User: The target is a bacterial HTH cro/C1-type domain-containing protein.

Target sequence: MSNSSTTTDADRIDPIHPGEVLMEDFIEGFGITQNKLATAIGVPPRRINEIVHGKRGITADTAVRLAKYFGTSAELWMNLQSHYELRLERRALREQLESIVPLQSVA

Starting nanobody sequence: EVQLVESGGGLVQPGGSLTLSCAASGSISRILYTAWYRQAPGKKRELVAGIEGSRPFGYADSVKGRFTISRDNAKNSVYLQMNSLRAEDTAVYYCAVLRLSEDVTFHWGQGTLVTVSS

The two are predicted to dock like this:
Amino acid sequence: MSNSSTTTDADRIDPIHPGEVLMEDFIEGFGITQNKLATAIGVPPRRINEIVHGKRGITADTAVRLAKYFGTSAELWMNLQSHYELRLERRALREQLESIVPLQSVA
Amino acid sequence: EVQLVESGGGLVQPGGSLTLSCAASGSISRILYTAWYRQAPGKKRELVAGIEGSRPFGYADSVKGRFTISRDNAKNSVYLQMNSLRAEDTAVYYCAVLRLSEDVTFHWGQGTLVTVSS
């Protein structure tokens, strides 16, 4: 009778790299290997390894290949990548952004 | 936050059919995809099928041709039609969504039990 109950409340300080989604829900989720994926989409295995470890971003080239293989949109991968990059860049540019005066808020 | 409620599980004979449903409510904007997973006793959770918007993607090899995932946007619900059920399909079935808000997060339902036995 009793089943596990799940309530998701993700609270992360660092942004999730798209490689985490690729590894957990797609590679592990479908029970394939990084090498099988790399071979299937025609890229070097090192590219997949670096993506899943957060050392390499997903380019449009990779996104289109992943979309074809897994049946998703390429936009799914690009949206995850763009979100990650914007989160990192806002943090990196904090000081520079303080120096930019918005067009509509001249003081 | 997203709330997910699965239903439709139960006891069924081999060769039978069930329809599972996953109703989403709350902060349901920005869902990138919904997926069904299953976990049998003593086994790791496995992905069964996924859907992005109304376009299905990725069926596990073990369920291809037998299971169909679909979406009813008016009801904010995703369905898993399971046909030609086998004993090895016995598991707790979970729906989950990947959502992109300030974070990328997974939200999981509580699960619904499917038992296939004669």
């Amino acid at each position: 009778m009793s089943n596990s109950s799940t309530t998701t409340d993700a609270d992360r300080i660092d942004p999730i790299h798209p490689g985490e989604v690729l590894m957990e829900d797609f590679i592990e989720g479908f029970g394939i290997t990084q090498n099988k994926l790399a071979t299937a989409i025609g890229v070097p295995p090192r590219r997949i390894n670096e993506i899943v470890h957060g050392k390499r971003g997903i380019t449009a080239d990779t996104a289109v290949r992943l979309a074809k293989y897994f049946g998703t949109s390429a936009e799914l991968w690009m949206n995850l990548q763009s979100h990650y990059e914007l989160r990192l860049e806002r943090r990196a540019l904090r000081e520079q952004l303080e120096s930019i005066v918005p067009l509509q808020s001249v003081a | 936050e997203v709330q997910l409620v699965e239903s439709g599980g139960g006891l069924v004979q081999p060769g039978g059919s069930l329809t599972l449903s996953c109703a989403a409510s709350g902060s349901i904007s920005r869902i990138l995809y919904t997926a069904w997973y299953r976990q049998a006793p003593g086994k790791k959770r496995e992905l069964v099928a996924g859907i992005e918007g109304s376009r299905p993607f990725g069926y596990a090899d073990s369920v291809k041709g037998r299971f169909t995932i679909s979406r009813d946007n008016a009801k904010n619900s995703v369905y898993l039609q399971m046909n030609s059920l086998r004993a090895e399909d016995t598991a707790v079935y979970y729906c989950a969504v990947l959502r992109l808000s300030e974070d990328v997060t997974f939200h999981w339902g509580q699960g619904t039990l499917v038992t296939v036995s004669s």

Model: All the structures and binding outcomes discussed here are computed, and none is measured.

User: Numbering each chain sequentially, what do the binder changes S101G and F106N do?

Model: Predicted binding is improved, and this candidate becomes the parent. In the binder's CDR3 loop, Ser101 only grazes target His83, whereas Gly101 hydrogen-bonds to it through the backbone. Asn106 gives up the phenylalanine's packing against target Asp25 and makes a backbone hydrogen bond to target Ser5. Either change could account for the gain.

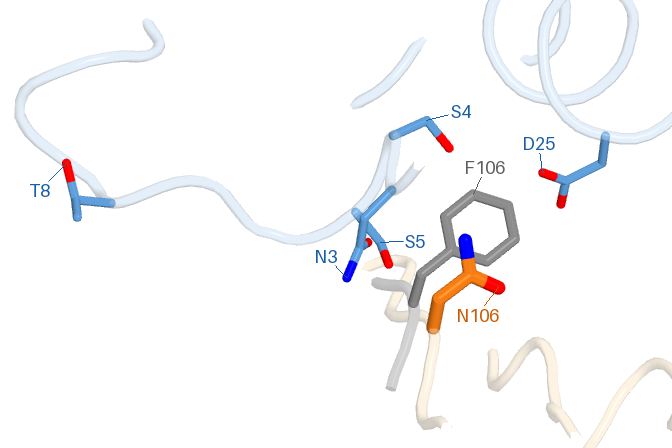
F106N is shown near target Ser5 and Asp25, with the old side chain gray, the new one orange and target residues blue. Throughout, dashed lines are the polar contacts of just the one model drawn; some don't hold up in repeat predictions, and the text doesn't count them.

User: What about L100N with E102Q?

Model: Predicted affinity falls sharply, so the parent stays. Binder Leu100 rests against Asn79 and His83 on a target helix, but the polar Asn100 hardly reaches His83. Gln102 keeps the backbone hydrogen bond to that histidine, while the pose shifts and binder Gly101 loses its own. Lost leucine packing is a plausible cause.

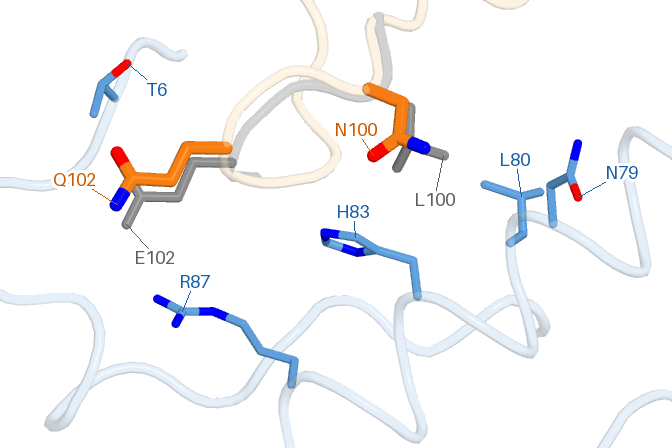
L100N and E102Q are shown with target Asn79, Leu80, His83 and Arg87.

User: How does N106K fare?

Model: It scores above the parent and is carried forward. Binder Lys106 trades the asparagine's backbone bond to target Ser5 for a salt bridge with target Asp25, which also gains a hydrogen bond from binder Tyr37. A positive charge appears to suit this acidic spot.

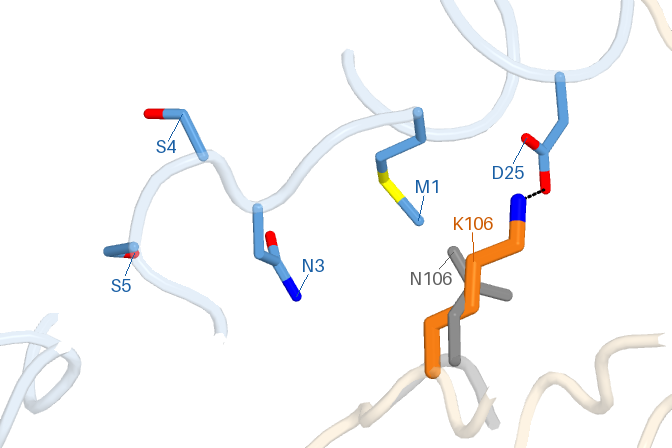
N106K is shown with target Ser5 and Asp25.

User: And Y33V together with D103L?

Model: This candidate is a poorer predicted binder and is dropped. In CDR1, Tyr33 hydrogen-bonds to target Asp25 and lies against target Phe26 and Leu76; the shorter valine retains only Leu76. In CDR3, Leu103 touches target Ala10 and Arg87 but cannot make the aspartate's salt bridge with that arginine. The pose shifts, and either loss could matter.

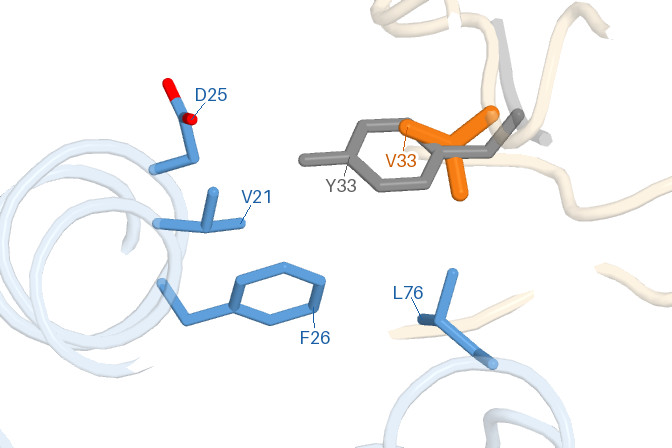
Y33V is shown among target Val21, Asp25, Phe26 and Leu76.

User: What happens with F57M and D103E?

Model: Predicted binding is reduced, leaving the parent in place. In CDR2, Met57 keeps the phenylalanine's contacts with target Phe26 and Thr72 but loses target Gly71. Binder Glu103 preserves the salt bridge to target Arg87. Elsewhere, binder Tyr37 loses its bond to target Asp25, so small losses may be adding up.

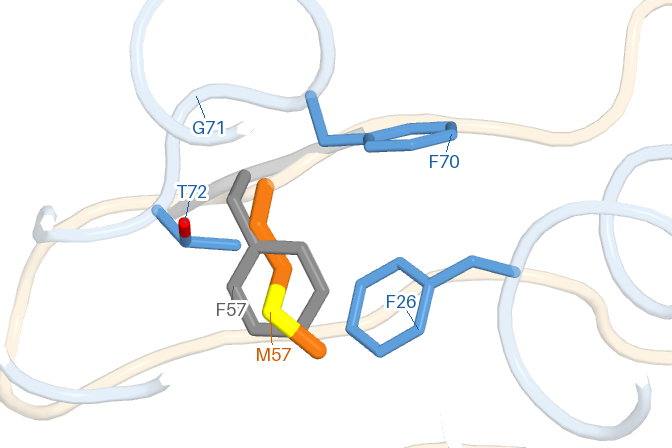
F57M is shown with target Phe26, Phe70, Gly71 and Thr72.

User: What comes of Y33F, T105S and K106F?

Model: The candidate scores below the parent and is set aside. Binder Phe33 still lies against target Phe26 and Leu76 but has no hydroxyl to bond with target Asp25. Binder Phe106 touches that aspartate without the lysine's salt bridge. In a shifted pose, Phe106 gains a backbone bond to target Thr7 and binder Ser105 meets target Thr8. These additions apparently do not make up for two lost polar links to Asp25.

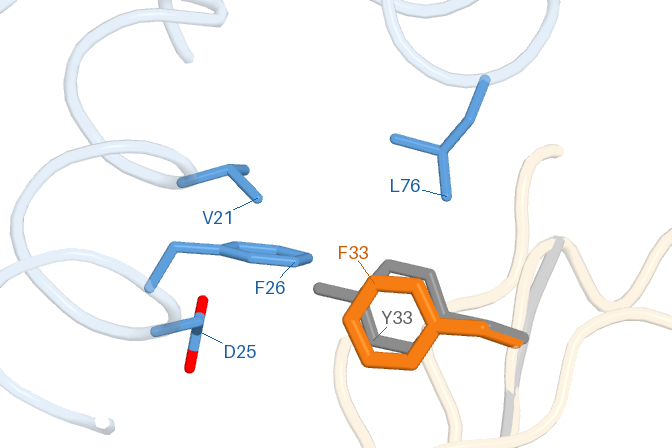
Y33F is shown with target Val21, Asp25, Phe26 and Leu76.

User: Suppose F57M, G58A and D103E are combined?

Model: Predicted affinity rises, and all three enter the parent. Binder Gly58 only brushes target Phe30 and Phe70, whereas Ala58 packs against Phe70 and forms a hydrogen bond between their backbones. In the shifted pose, binder Met57 keeps all of Phe57's contacts, and Glu103 still pairs with target Arg87. Only G58A separates this candidate from the earlier F57M and D103E pair, so it earns the credit in this setting. Its methyl group may add packing while steadying the backbone.

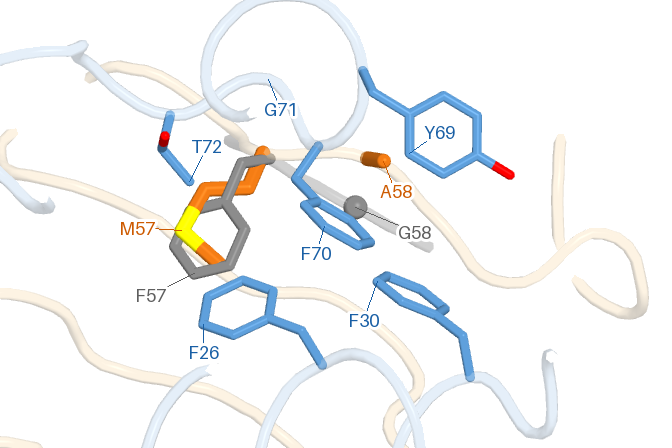
F57M and G58A are shown with target Phe26, Phe30, Phe70, Gly71 and Thr72.

User: How about Y33R, A58I and V104H?

Model: Predicted binding is greatly reduced, and the parent stands. The candidate cannot be placed reliably on the target, so its contacts are unknown. In the parent, Tyr33 engages target Asp25, Phe26 and Leu76, Ala58 sits against target Phe70, and Val104 meets the nonpolar target residues Ile16 and Leu80. Added charge, bulk or polarity could upset any of these sites.

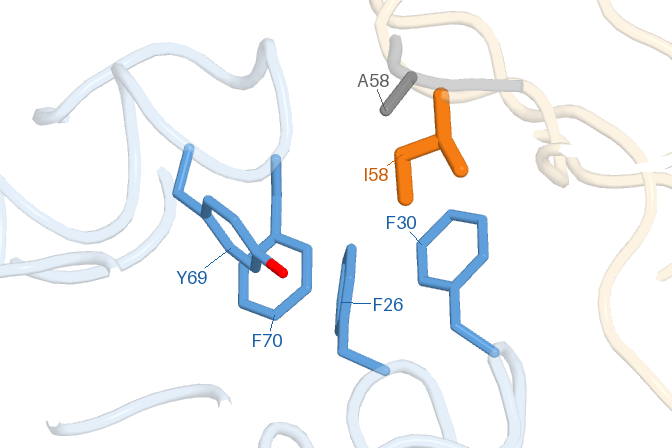
A58I is laid onto the parent's pose beside target Phe26, Phe30, Tyr69 and Phe70.

User: What do Y59G and L100F do?

Model: They make a poorer predicted binder, and neither is kept. Binder position 59 only skims target Phe30 as either tyrosine or glycine, and Phe100 meets target Asn79 and His83 just as leucine does. Those contacts do not explain the decline. Indirect effects may contribute, since binder Leu32 leaves target Leu76 and binder Glu102 loses its backbone bond to target Arg87.

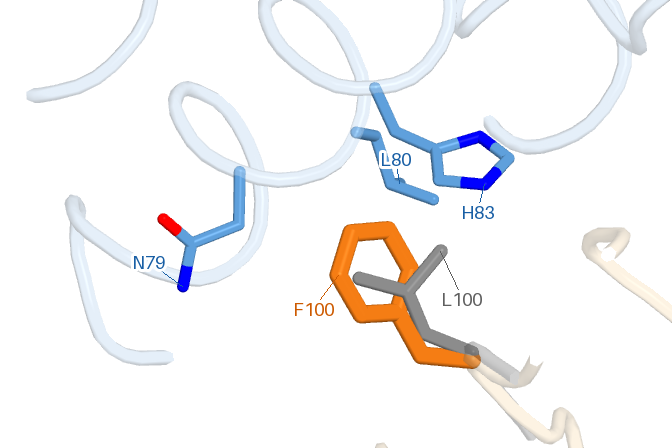
L100F is shown with target Asn79, Leu80 and His83.

User: And the combination of Y33F, A58G and K106S?

Model: It scores far below the parent and is discarded. Binder Phe33 touches target Met1, Asp25 and Phe26 but loses the hydrogen bond to Asp25 and the contact with Leu76. Ser106 also reaches target Met1, giving up the salt bridge to Asp25. Gly58 loses both the packing and the backbone bond with target Phe70, and the pose shifts. Binder Tyr37 regains its bond to Asp25, which seems too little to offset losses at three positions.

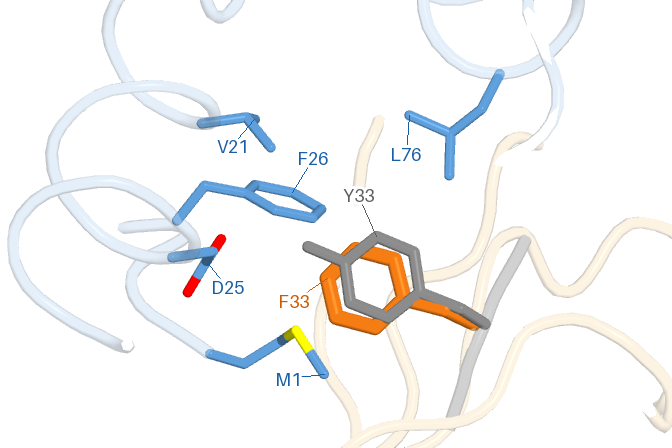
Y33F is shown with target Met1, Asp25, Phe26 and Leu76.

User: What does E52T do by itself?

Model: Predicted affinity falls steeply, so the parent keeps Glu52. This CDR2 glutamate rests on Ser73 in a target loop and hydrogen-bonds to both its backbone and its side chain. Threonine makes neither bond and touches target Thr72 instead. It probably lacks the reach, as well as the carboxylate, to hold the serine this way.

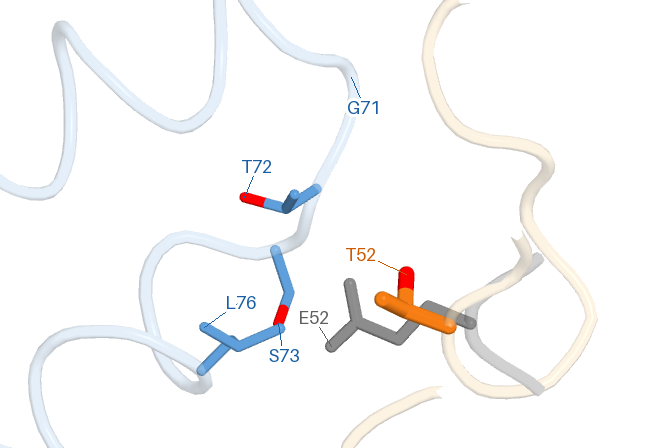
E52T is shown with target Gly71, Thr72, Ser73 and Leu76.

User: How does A58S compare?

Model: Predicted binding is essentially unchanged, and alanine stays. Binder Ser58 retains the packing and backbone bond with target Phe70 and adds hydrogen bonds to the backbones of target Tyr69 and Phe70. Meanwhile, binder Glu102 loses its bond to target Arg87. The new bonds may only repay that loss or the cost of taking a hydroxyl out of water.

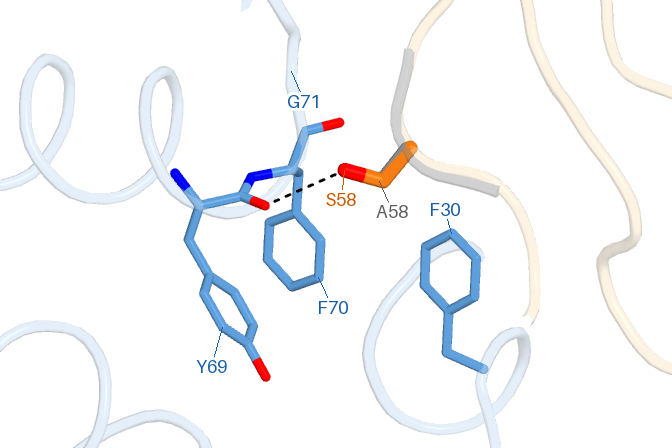
A58S is shown with target Phe30, Tyr69, Phe70 and Gly71.

User: What about E102Q alone?

Model: It scores about level with the parent and is not adopted. Binder Glu102 bonds to target His83 and Arg87 through its backbone, and Gln102 keeps the His83 bond. The side-chain charge seems to matter little. This points to L100N as the likelier cause of the earlier pair's fall, although the parent has changed since then.

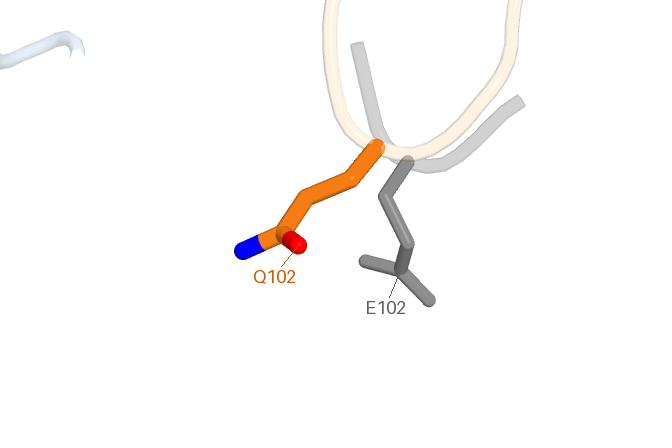
E102Q is shown, with no target residue close enough to be drawn.

User: And G101Y?

Model: Predicted affinity holds roughly steady, and the parent is retained. Binder Gly101 only grazes target His83 in this parent, and Tyr101 finds no lasting target contact. The large ring presumably lies clear of the interface.

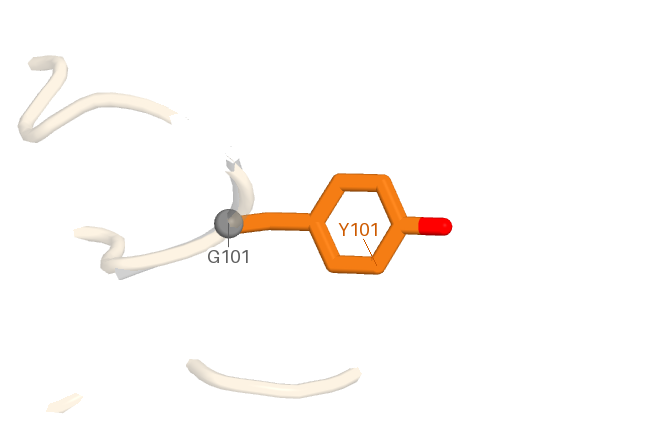
G101Y is shown, with no target residue near enough to appear.

User: What is the effect of Y33R on its own?

Model: This is a much poorer predicted binder, so tyrosine remains. Binder Arg33 touches target Phe26 but loses the tyrosine's links to target Asp25 and Leu76. The disturbance spreads to CDR2, where Met57 loses target Phe26 and Ala58 loses its hold on target Phe70. The tyrosine may therefore help seat the neighboring loop too.

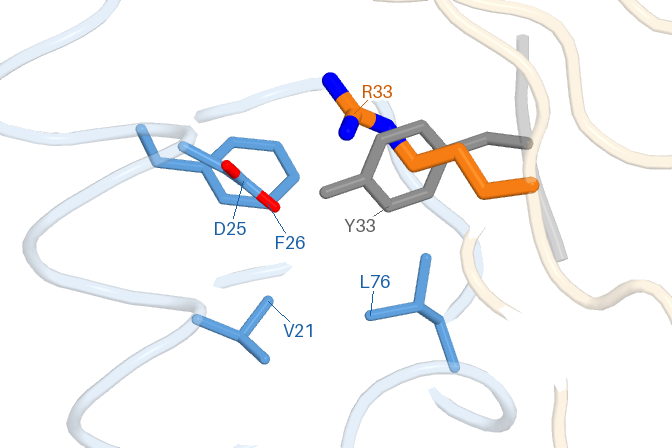
Y33R is shown with target Val21, Asp25, Phe26 and Leu76.

User: How does P56L turn out?

Model: Predicted binding is about the same, and the change is not carried forward. Proline and leucine at this CDR2 position both scarcely reach target Gly71. Binder Arg55 gains contacts with target Thr72 and Ser73, while binder Glu102 loses its bond to target Arg87. Position 56 appears to be peripheral.

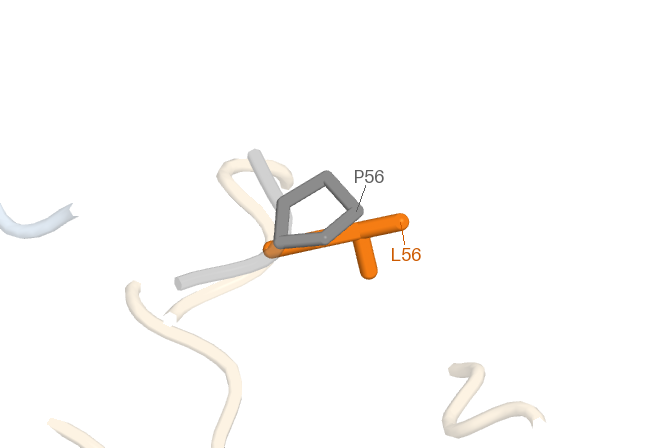
P56L is shown, with no target residue within drawing distance.

User: What happens when Y33R is paired with L100I?

Model: The candidate scores far below the parent, which stays. Here binder Arg33 does form a salt bridge with target Asp25, but it lacks the tyrosine's packing against target Phe26 and Leu76. Binder Ile100 keeps target His83 and loses Asn79. Y33R alone causes a large predicted fall, so it could explain this one, and pairing charges seems no substitute for the tyrosine's fit.

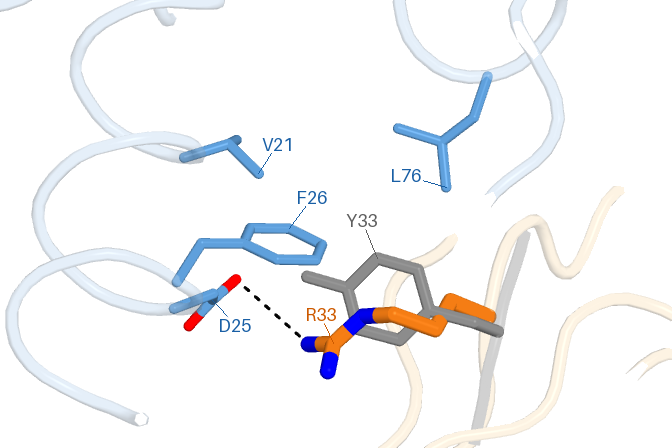
Y33R is shown amid target Val21, Asp25, Phe26 and Leu76.

User: Which design is best overall, and what does this target want from a binder?

Model: The best carries F57M, G58A, S101G, D103E and F106K relative to the start, and it is a far better predicted binder, with a confidently modelled interface.

Final sequence: EVQLVESGGGLVQPGGSLTLSCAASGSISRILYTAWYRQAPGKKRELVAGIEGSRPMAYADSVKGRFTISRDNAKNSVYLQMNSLRAEDTAVYYCAVLRLGEEVTKHWGQGTLVTVSS

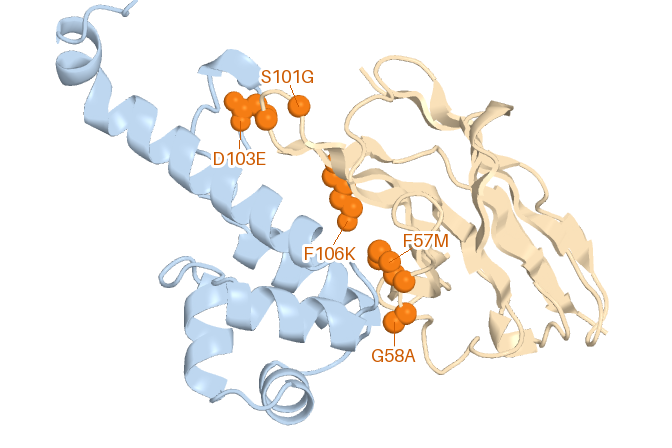
The final complex is shown with the target pale blue, the binder pale orange and the side chains that differ from the start as orange spheres.

The predictions favor tyrosine at binder position 33, with its ring against target Phe26 and Leu76 and its hydroxyl on Asp25, and glutamate at 52 to hold target Ser73. Single changes give these two strong support. They also favor lysine at 106 to pair with target Asp25, and a small side chain at 58, alanine or serine, against target Phe70.

With less direct evidence, they favor an acidic residue at binder position 103 facing target Arg87, leucine at 100 against target Asn79 and His83, and a nonpolar residue such as valine at 104 beside target Ile16 and Leu80. Binder positions 56, 101 and 102 tolerate the single changes tried. The predictions argue most clearly against arginine at 33, threonine at 52 and a return to glycine at 58, and they also disfavor combinations that remove the polar links of Tyr33 and Lys106 to target Asp25.